The target, a 2'-5' RNA ligase from Chitinophagaceae, has the sequence: MLYFIAIVTPDAINQQVLEWKHYMREQFHCKVALKSPAHITLIPPFTMAETAQPEIQALLEPFAASQQRFSIGLKNFAAFKPRVIYADVLPNPALSALQTSLEATLLQNGRFPVKKEDRPFHPHITIANRDLQKEDFAPAWQHFQQISYKGSFTAEAISLLKHNEHRWEIATSFPFGY

The starting design, a minibinder of 77 residues, has the sequence: DVDIYELDDNQFNVDVEIDGRNYDIVFYFAGDDVYLPAFFNADGELDYAALEQYPRLIRRYMRLARRERRRLRRARQ

This is the structural model for those sequences.
Amino acid sequence: MLYFIAIVTPDAINQQVLEWKHYMREQFHCKVALKSPAHITLIPPFTMAETAQPEIQALLEPFAASQQRFSIGLKNFAAFKPRVIYADVLPNPALSALQTSLEATLLQNGRFPVKKEDRPFHPHITIANRDLQKEDFAPAWQHFQQISYKGSFTAEAISLLKHNEHRWEIATSFPFGY
Amino acid sequence: DVDIYELDDNQFNVDVEIDGRNYDIVFYFAGDDVYLPAFFNADGELDYAALEQYPRLIRRYMRLARRERRRLRRARQ
């Protein structure tokens, strides 16, 4: 089974991101970003036996219970040219610390197929992904460059997501204790 | 005919046509290690049968994705 761990945005943020994803579907036939709820990835996709899911959940629950809620700011758009467009996350030490602690906790256990990331953590909310054609990047990016956006939400949980062969679904959410 | 590019979080996509079907093969890197590729069809759905059907092509595309990853890492230094 294919899994990842993320902060899933609240409904108001998800609905705004859905409007942007639907624009990309309607104008450029981009469907991939619609296969997941709006999220900020903390641990990138990994393959794990489904029978190990209760074990990782038993680790994530107390980890999340020890965490404090914090605010996340969103501002405007950026891109990993020429295929990915995303809503940008403002610099956030609490979010970076959460990701570092989560990664360390999973690595210390050694039972899960999670590896240390060798790139700096770069939080973002994807709007367009691998099915944005190279030729469509410029007009798509021009559209988002003209939008002035500012949003915020409280991070209150981490979620384990699981691919059901058709889309990403939330398997379990783990609320922060504080 | 083969387009290789970085996605977020050390993921590399290989956009390829195999036997008249379009696939996205996503390779996930952790340091120098590559762990299980995922095959996505044109609708963004996982195709586990394709993963088992093309083991030689997967190894070839893994090498190309690894080369592109090394190129990008050098450019960032």

The site combines basic side chains, including the target's Lys35, Arg83, Lys115, Arg119 and Arg130, with acidic loop residues such as Asp118 and Glu165 and nonpolar patches at Pro45, Phe46 and Phe80. The binder meets it with four strands, their adjoining loops and two helices. All effects on binding described here are predictions, as are the structures, since none of these binders has been made or assayed.

Each trial introduces one or more replacements into the baseline, the best binder so far, which is initially the starting design.

## Trial 1: Positions 5, 9 and 44

Together, Tyr5Gln, Asp9Leu and Gly44Leu are expected to reduce affinity. In the baseline, Tyr5 on the first strand lies against the target's Arg83 and Arg130 and hydrogen-bonds to both, whereas the two loop positions only graze the target. The variant cannot be placed reliably. Loss of the aromatic ring is a plausible cause, but the leucines may contribute.

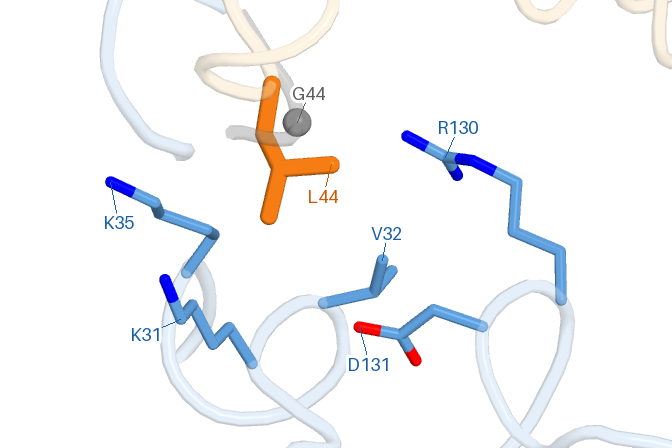
Gly44Leu is shown with the old residue in gray, the new side chain in orange and target residues, including Lys35, Arg130 and Asp131, in blue. In every panel, a dashed line is a polar contact in that particular model; the text goes by what most predictions agree on, which may be fewer bonds.

## Trial 2: Positions 10 and 30

The pair Asn10Asp and Ala30Pro is predicted to be neutral and is not retained. The binder's loop residue Asn10 hydrogen-bonds to the target's Glu117 and Asp118. Aspartate brings a like charge near those acids but forms a salt bridge with target Arg119, so the effects may cancel. On the third strand, proline rests against target Lys115 as alanine does.

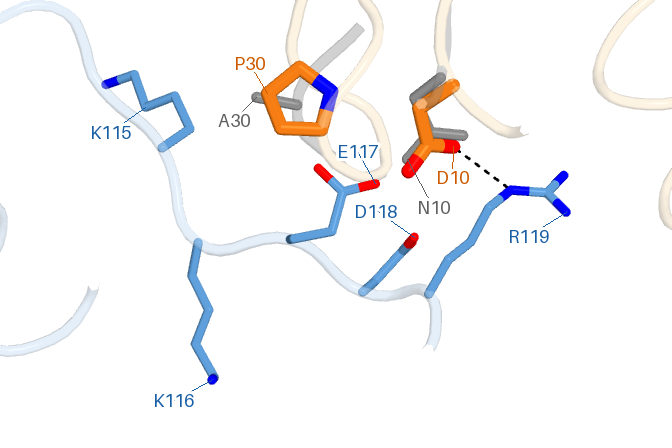
Asn10Asp and Ala30Pro appear beside target residues Lys115 to Arg119.

## Trial 3: Positions 5, 10 and 26

A design carrying Tyr5Phe, Asn10Asp and Val26Asn is expected to be a weaker binder. Its bound arrangement is uncertain. Phenylalanine lacks the hydrogen-bonding hydroxyl of binder Tyr5, and asparagine suits a strand less well than Val26, which only brushes target Arg130. Because Asn10Asp is tolerated in trial 2, suspicion falls mainly on the other replacements.

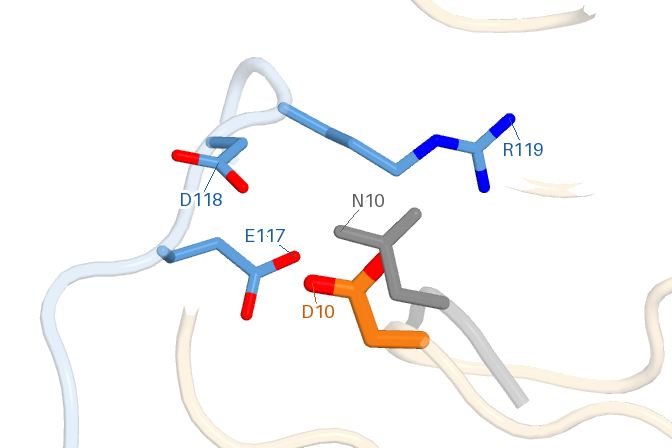
Asn10Asp is drawn with the target's Glu117, Asp118 and Arg119.

## Trial 4: Position 24

Asp24Leu alone is predicted to be strongly deleterious. Asp24, on the binder's third strand, sits against target Arg130 and forms a salt bridge with it. Leucine has a similar branched shape but no charge, and no dependable complex emerges with it. This suggests that the arginine needs a countercharge when the binder covers it.

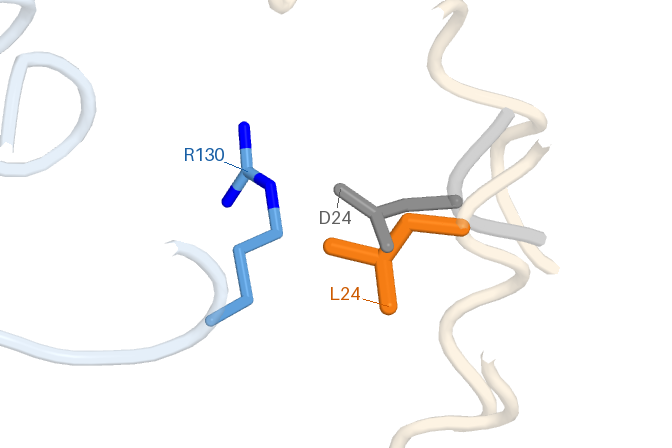
Asp24Leu is shown with target Arg130.

## Trial 5: Position 31

Gly31Val is expected neither to help nor to hurt, so the baseline stands. Glycine, on the third strand, scarcely reaches the target's Lys116 and Asp118; valine contacts both and makes a backbone hydrogen bond with Lys116. These gains may be offset elsewhere, as binder Tyr5 stops packing against target Arg130 and binder Asp33 loses its salt bridge to target Lys115.

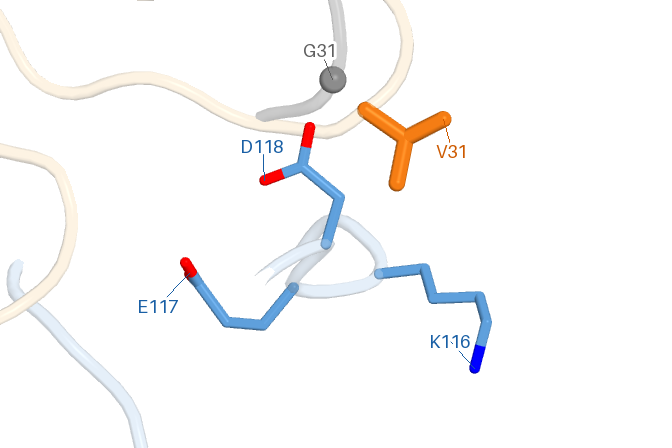
Gly31Val appears with the target's Lys116, Glu117 and Asp118.

## Trial 6: Positions 5 and 46

Combining Tyr5Trp with Leu46Ser is expected to hurt binding. The binder's loop residue Leu46 nestles against the target's His163 and Glu165, pairing its backbone with the latter. Serine offers much less nonpolar surface, while tryptophan may fit poorly against the target arginines that Tyr5 contacts. Without a trustworthy structure, either explanation remains possible.

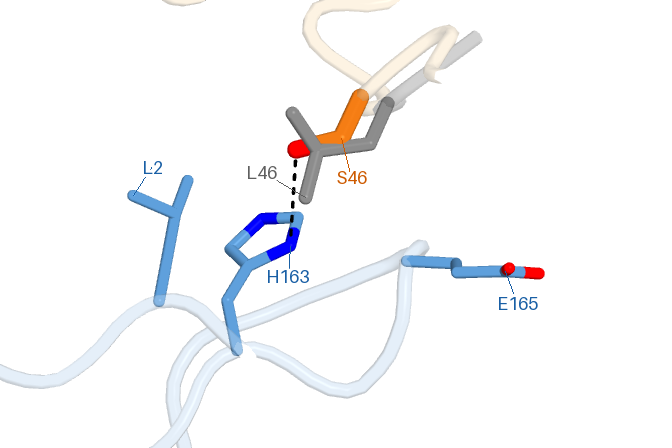
Leu46Ser is shown near the target's Leu2, His163 and Glu165.

## Trial 7: Position 3

Asp3Tyr is expected to reduce affinity. The replacement removes the carboxylate through which the binder's first strand pairs with target Arg83, and it leaves the binding mode unresolved. An aromatic ring can stack on arginine, but here it apparently cannot substitute for the salt bridge.

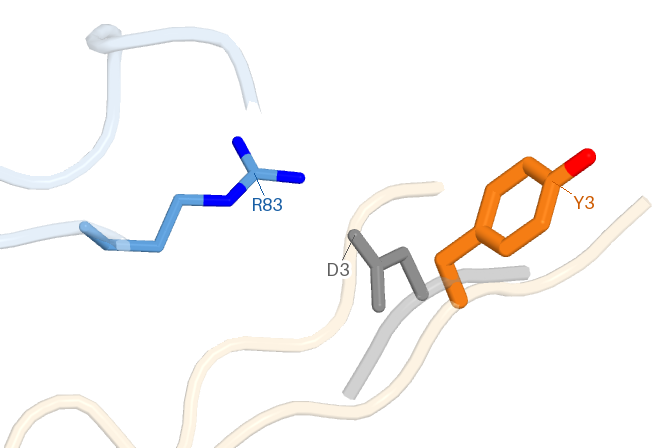
Asp3Tyr is drawn beside target Arg83.

## Trial 8: Position 48

Tyr48Asn, in the first helix, is predicted to be neutral and is set aside. Tyrosine leans on target Glu165, whereas asparagine hydrogen-bonds to it, and binder Leu7 gains contact with target Val84. The new interactions seem to be worth about as much as the old.

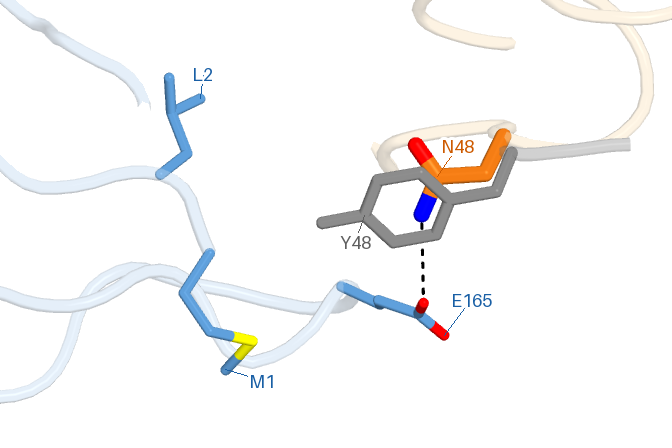
Tyr48Asn appears with the target's Met1, Leu2 and Glu165.

## Trial 9: Positions 3 and 35

With Asp3Tyr and Tyr35Ile, the design is expected to be a weaker binder. It again lacks the acid facing target Arg83, and it also loses the fourth-strand ring that covers the target's Pro45 and Phe46. No reliable new contacts can be assigned. Since Asp3Tyr is unfavorable alone, the result says little about isoleucine.

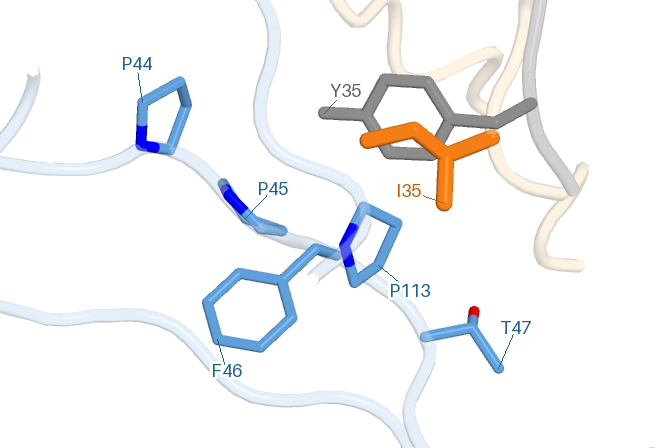
Tyr35Ile is shown with target residues including Pro45, Phe46 and Thr47.

## Trial 10: Position 48

Tyr48Glu is expected to leave affinity about the same and is not adopted. Glutamate gives up the contact with target Glu165 and only skims target Met1, while the salt bridge from binder Asp33 to target Lys115 disappears. Taken with trial 8, this implies that the ring at position 48 contributes little.

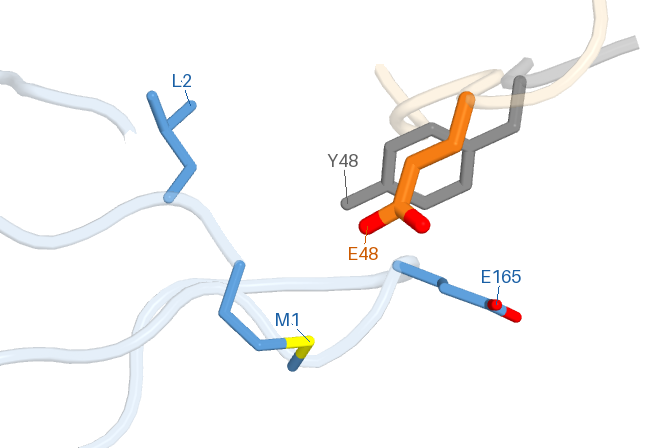
Tyr48Glu is drawn near the target's Met1, Leu2 and Glu165.

## Trial 11: Positions 9 and 38

Together, Asp9Pro and Ala38Val are expected to enhance affinity greatly, and both enter the baseline. The original residues make only glancing contact. Proline now packs against target Phe80 and may stiffen its own loop, while valine on the fourth strand reaches target Leu2.

Elsewhere, binder Leu7 gains target Val84, and binder Leu36 shifts from target Thr47 to Pro45, although binder Tyr35 leaves target Phe46. Better burial of nonpolar surface is a reasonable explanation, but the share of each replacement is unknown.

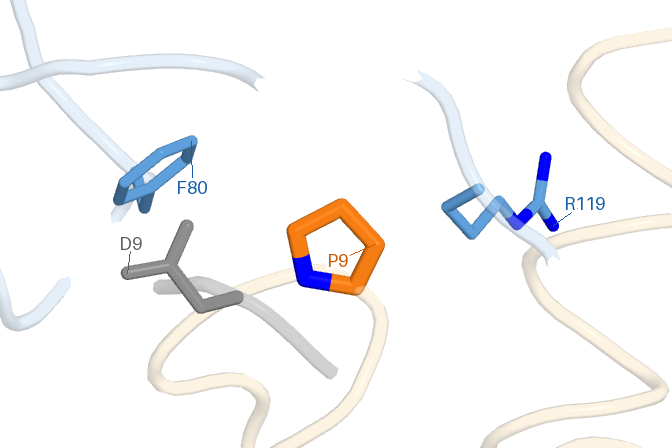
Asp9Pro is shown with the target's Phe80 and Arg119, with the old binder superimposed on the new pose.

## Trial 12: Position 69

Arg69Tyr is expected to hurt binding considerably. Arg69, on the binder's second helix, forms a salt bridge with target Asp118 but lies near the like charge of target Arg119. Tyrosine hydrogen-bonds to the former and packs against the latter. Other contacts rearrange: binder Glu6 gains a salt bridge to target Arg119, while binder Asp8 leaves target Phe80. The new interactions apparently fail to compensate, which points to the value of a positive charge facing Asp118.

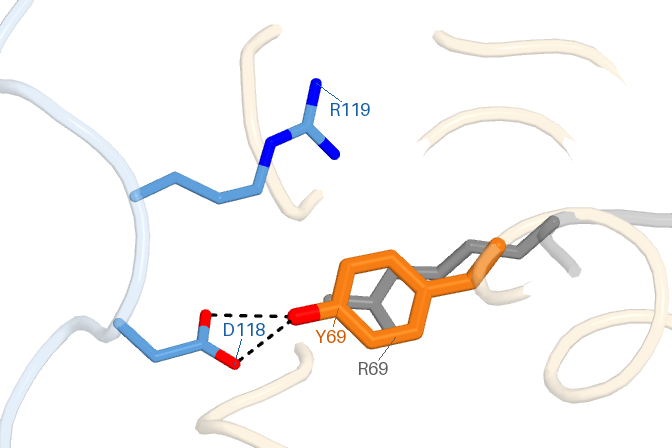
Arg69Tyr appears beside the target's Asp118 and Arg119.

## Trial 13: Positions 5, 35 and 46

The combination of Tyr5Arg, Tyr35Leu and Leu46Val is predicted to be highly deleterious. No credible bound structure results. Arginine at position 5 could be repelled by the target's Arg83 and Arg130. Leucine cannot reproduce the side-chain hydrogen bonding of binder Tyr35, which now engages the backbone of target Pro45, and valine may be too short to cover the target's Leu2, His163 and Glu165. These effects cannot be separated.

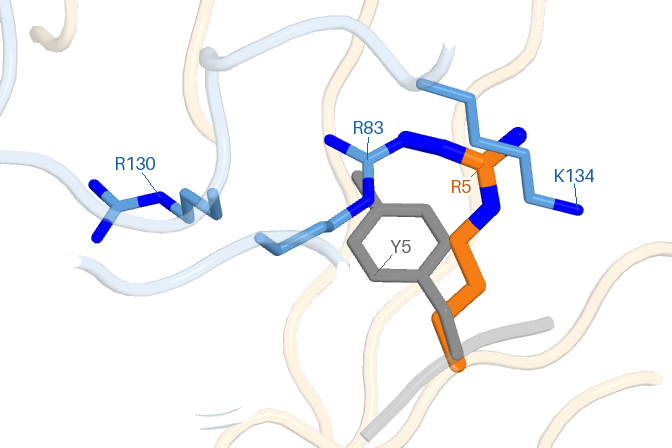
Tyr5Arg is drawn with the target's Arg83, Arg130 and Lys134.

## Trial 14: Positions 3, 7 and 43

Asp3Glu, Leu7Thr and Asp43Ile are jointly expected to reduce affinity sharply. The variant's placement is uncertain, so only the old contacts offer guidance. Threonine shrinks the first-strand surface covering the target's Val84 and Arg130, and isoleucine removes a loop salt bridge to target Lys31. Glutamate preserves the charge facing target Arg83, making it the least likely cause.

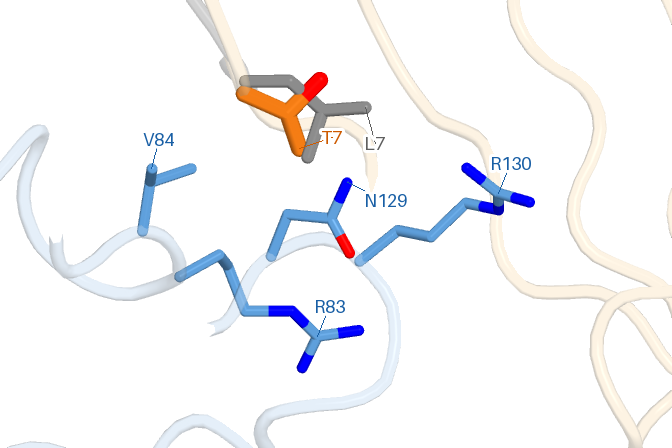
Leu7Thr is shown among the target's Arg83, Val84, Asn129 and Arg130.

## Trial 15: Positions 3, 7 and 9

The variant with Asp3Phe, Leu7Met and Pro9Val is expected to be a much weaker binder. It has no well-defined position on the target. Phenylalanine, like tyrosine earlier, cannot form a salt bridge with target Arg83. The added flexibility of methionine and the loss of proline may also loosen packing on the target's Val84 and Phe80, respectively.

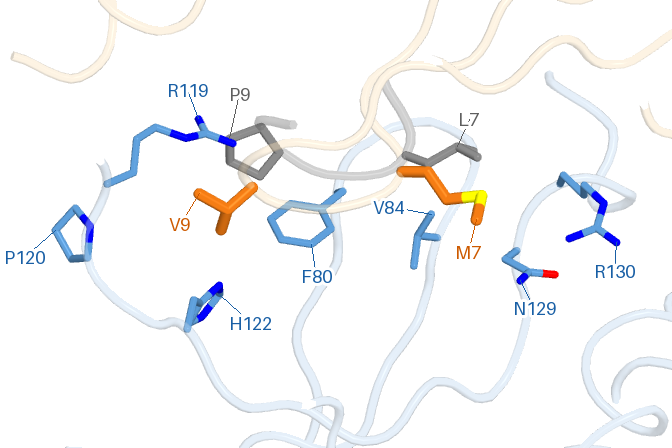
Leu7Met and Pro9Val appear with target residues including Phe80, Val84, Arg119 and Arg130.

## Trial 16: Position 34

Val34Asp is predicted to be strongly beneficial and is carried forward. Valine, on the fourth strand, has no persistent contact with the target, and aspartate only just reaches target Lys115, so direct contacts do not explain the size of the effect.

Longer-range attraction or a shift in the binder's seating may be responsible. Consistent with a shift, binder Asn10 and the backbone of binder Ala30 gain hydrogen bonds to target Asp118. Binder Leu36 moves from target Pro45 to Phe46, and binder Tyr35 releases the target's Pro45 and Lys115.

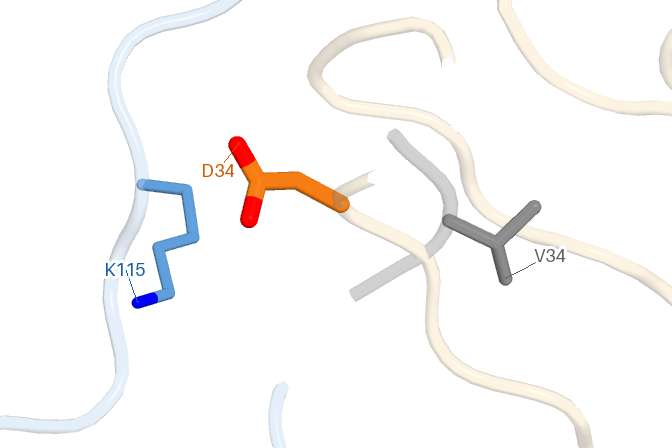
Val34Asp is shown with target Lys115, with the old binder superimposed on the new pose.

## Trial 17: Positions 24, 40 and 73

Introducing Asp24Arg, Phe40Leu and Arg73Glu is expected to hurt binding severely. The complex cannot be modelled with confidence. Both charge reversals put like charges where salt bridges stood, position 24 facing target Arg130 and position 73, on the second helix, facing target Asp118. Leucine also removes a fourth-strand ring that rests on Arg130. Trial 4 suggests that losing binder Asp24 could suffice.

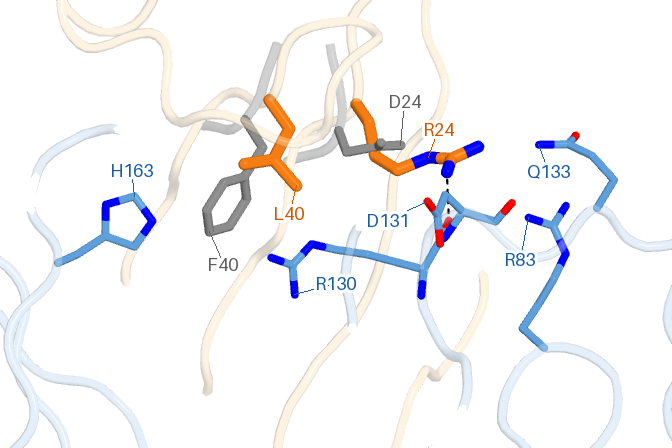
Asp24Arg and Phe40Leu are drawn with target residues including Arg83, Arg130 and His163.

## Trial 18: Positions 3, 44 and 45

Together, Asp3Glu, Gly44Asp and Glu45Asp are expected to enhance affinity, and all are retained. Binder Glu3 keeps the salt bridge to target Arg83. Where glycine made little contact, the binder's loop residue Asp44 packs against the target's Val32 and Lys35, hydrogen-bonds to that lysine through its backbone and pairs with target Arg130. Binder Asp45 maintains the contacts with target His166 and adds a salt bridge to target Lys35.

The added charge pairing probably outweighs the closeness of Asp44 to target Asp131, although no replacement is examined alone.

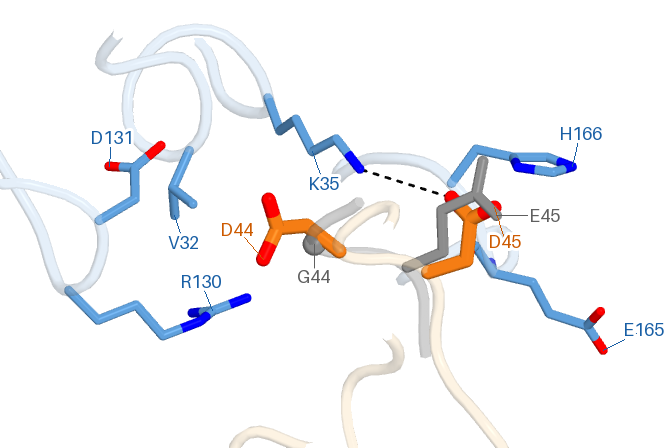
Gly44Asp and Glu45Asp appear with target residues including Val32, Lys35, Arg130, Asp131 and His166.

## The resulting design and the target's preferences

The best design overall carries Asp3Glu, Asp9Pro, Val34Asp, Ala38Val, Gly44Asp and Glu45Asp. It is expected to be a much stronger binder than the starting design, and its interface is predicted with confidence.

Its sequence is: DVEIYELDPNQFNVDVEIDGRNYDIVFYFAGDDDYLPVFFNADDDLDYAALEQYPRLIRRYMRLARRERRRLRRARQ

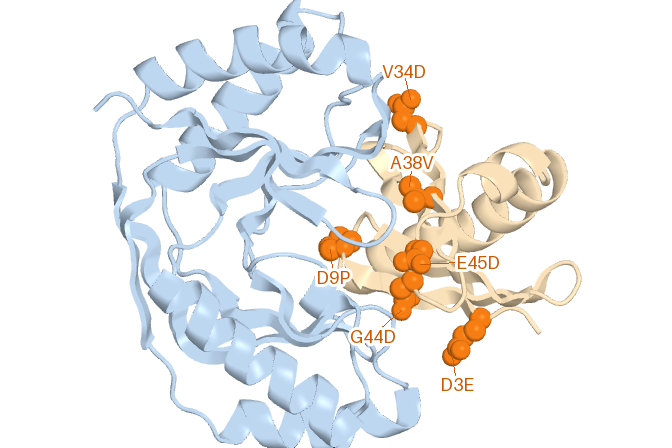
The whole final complex is shown with the target in pale blue, the binder in pale orange and the side chains that differ from the start as orange spheres.

The predictions favor a binder that matches the target's charges locally. Single replacements give the clearest support for an acid at binder position 24 facing target Arg130, an acid at position 3 facing target Arg83, and arginine at position 69 facing target Asp118, which binder Arg73 also engages. Aspartate is favored at position 34 despite little direct contact, and, on evidence from combined replacements, so is an acidic loop at positions 43 to 45 near target Lys35.

Around these charges, the favored binder places Tyr5, Leu7 and Phe40 against target Arg130, proline at position 9 against target Phe80, and Val38 and Leu46 against target Leu2. These aromatic and nonpolar side chains are varied only in combinations, so their individual importance is less certain. Binder positions 10, 30, 31 and 48 tolerate the replacements in the neutral trials without predicted gain. The predictions argue against exchanging the salt bridges at positions 3, 24 and 69 for uncharged bulk and, more tentatively, against reversing the charges at positions 24 and 73 or shortening the leucines at positions 7 and 46.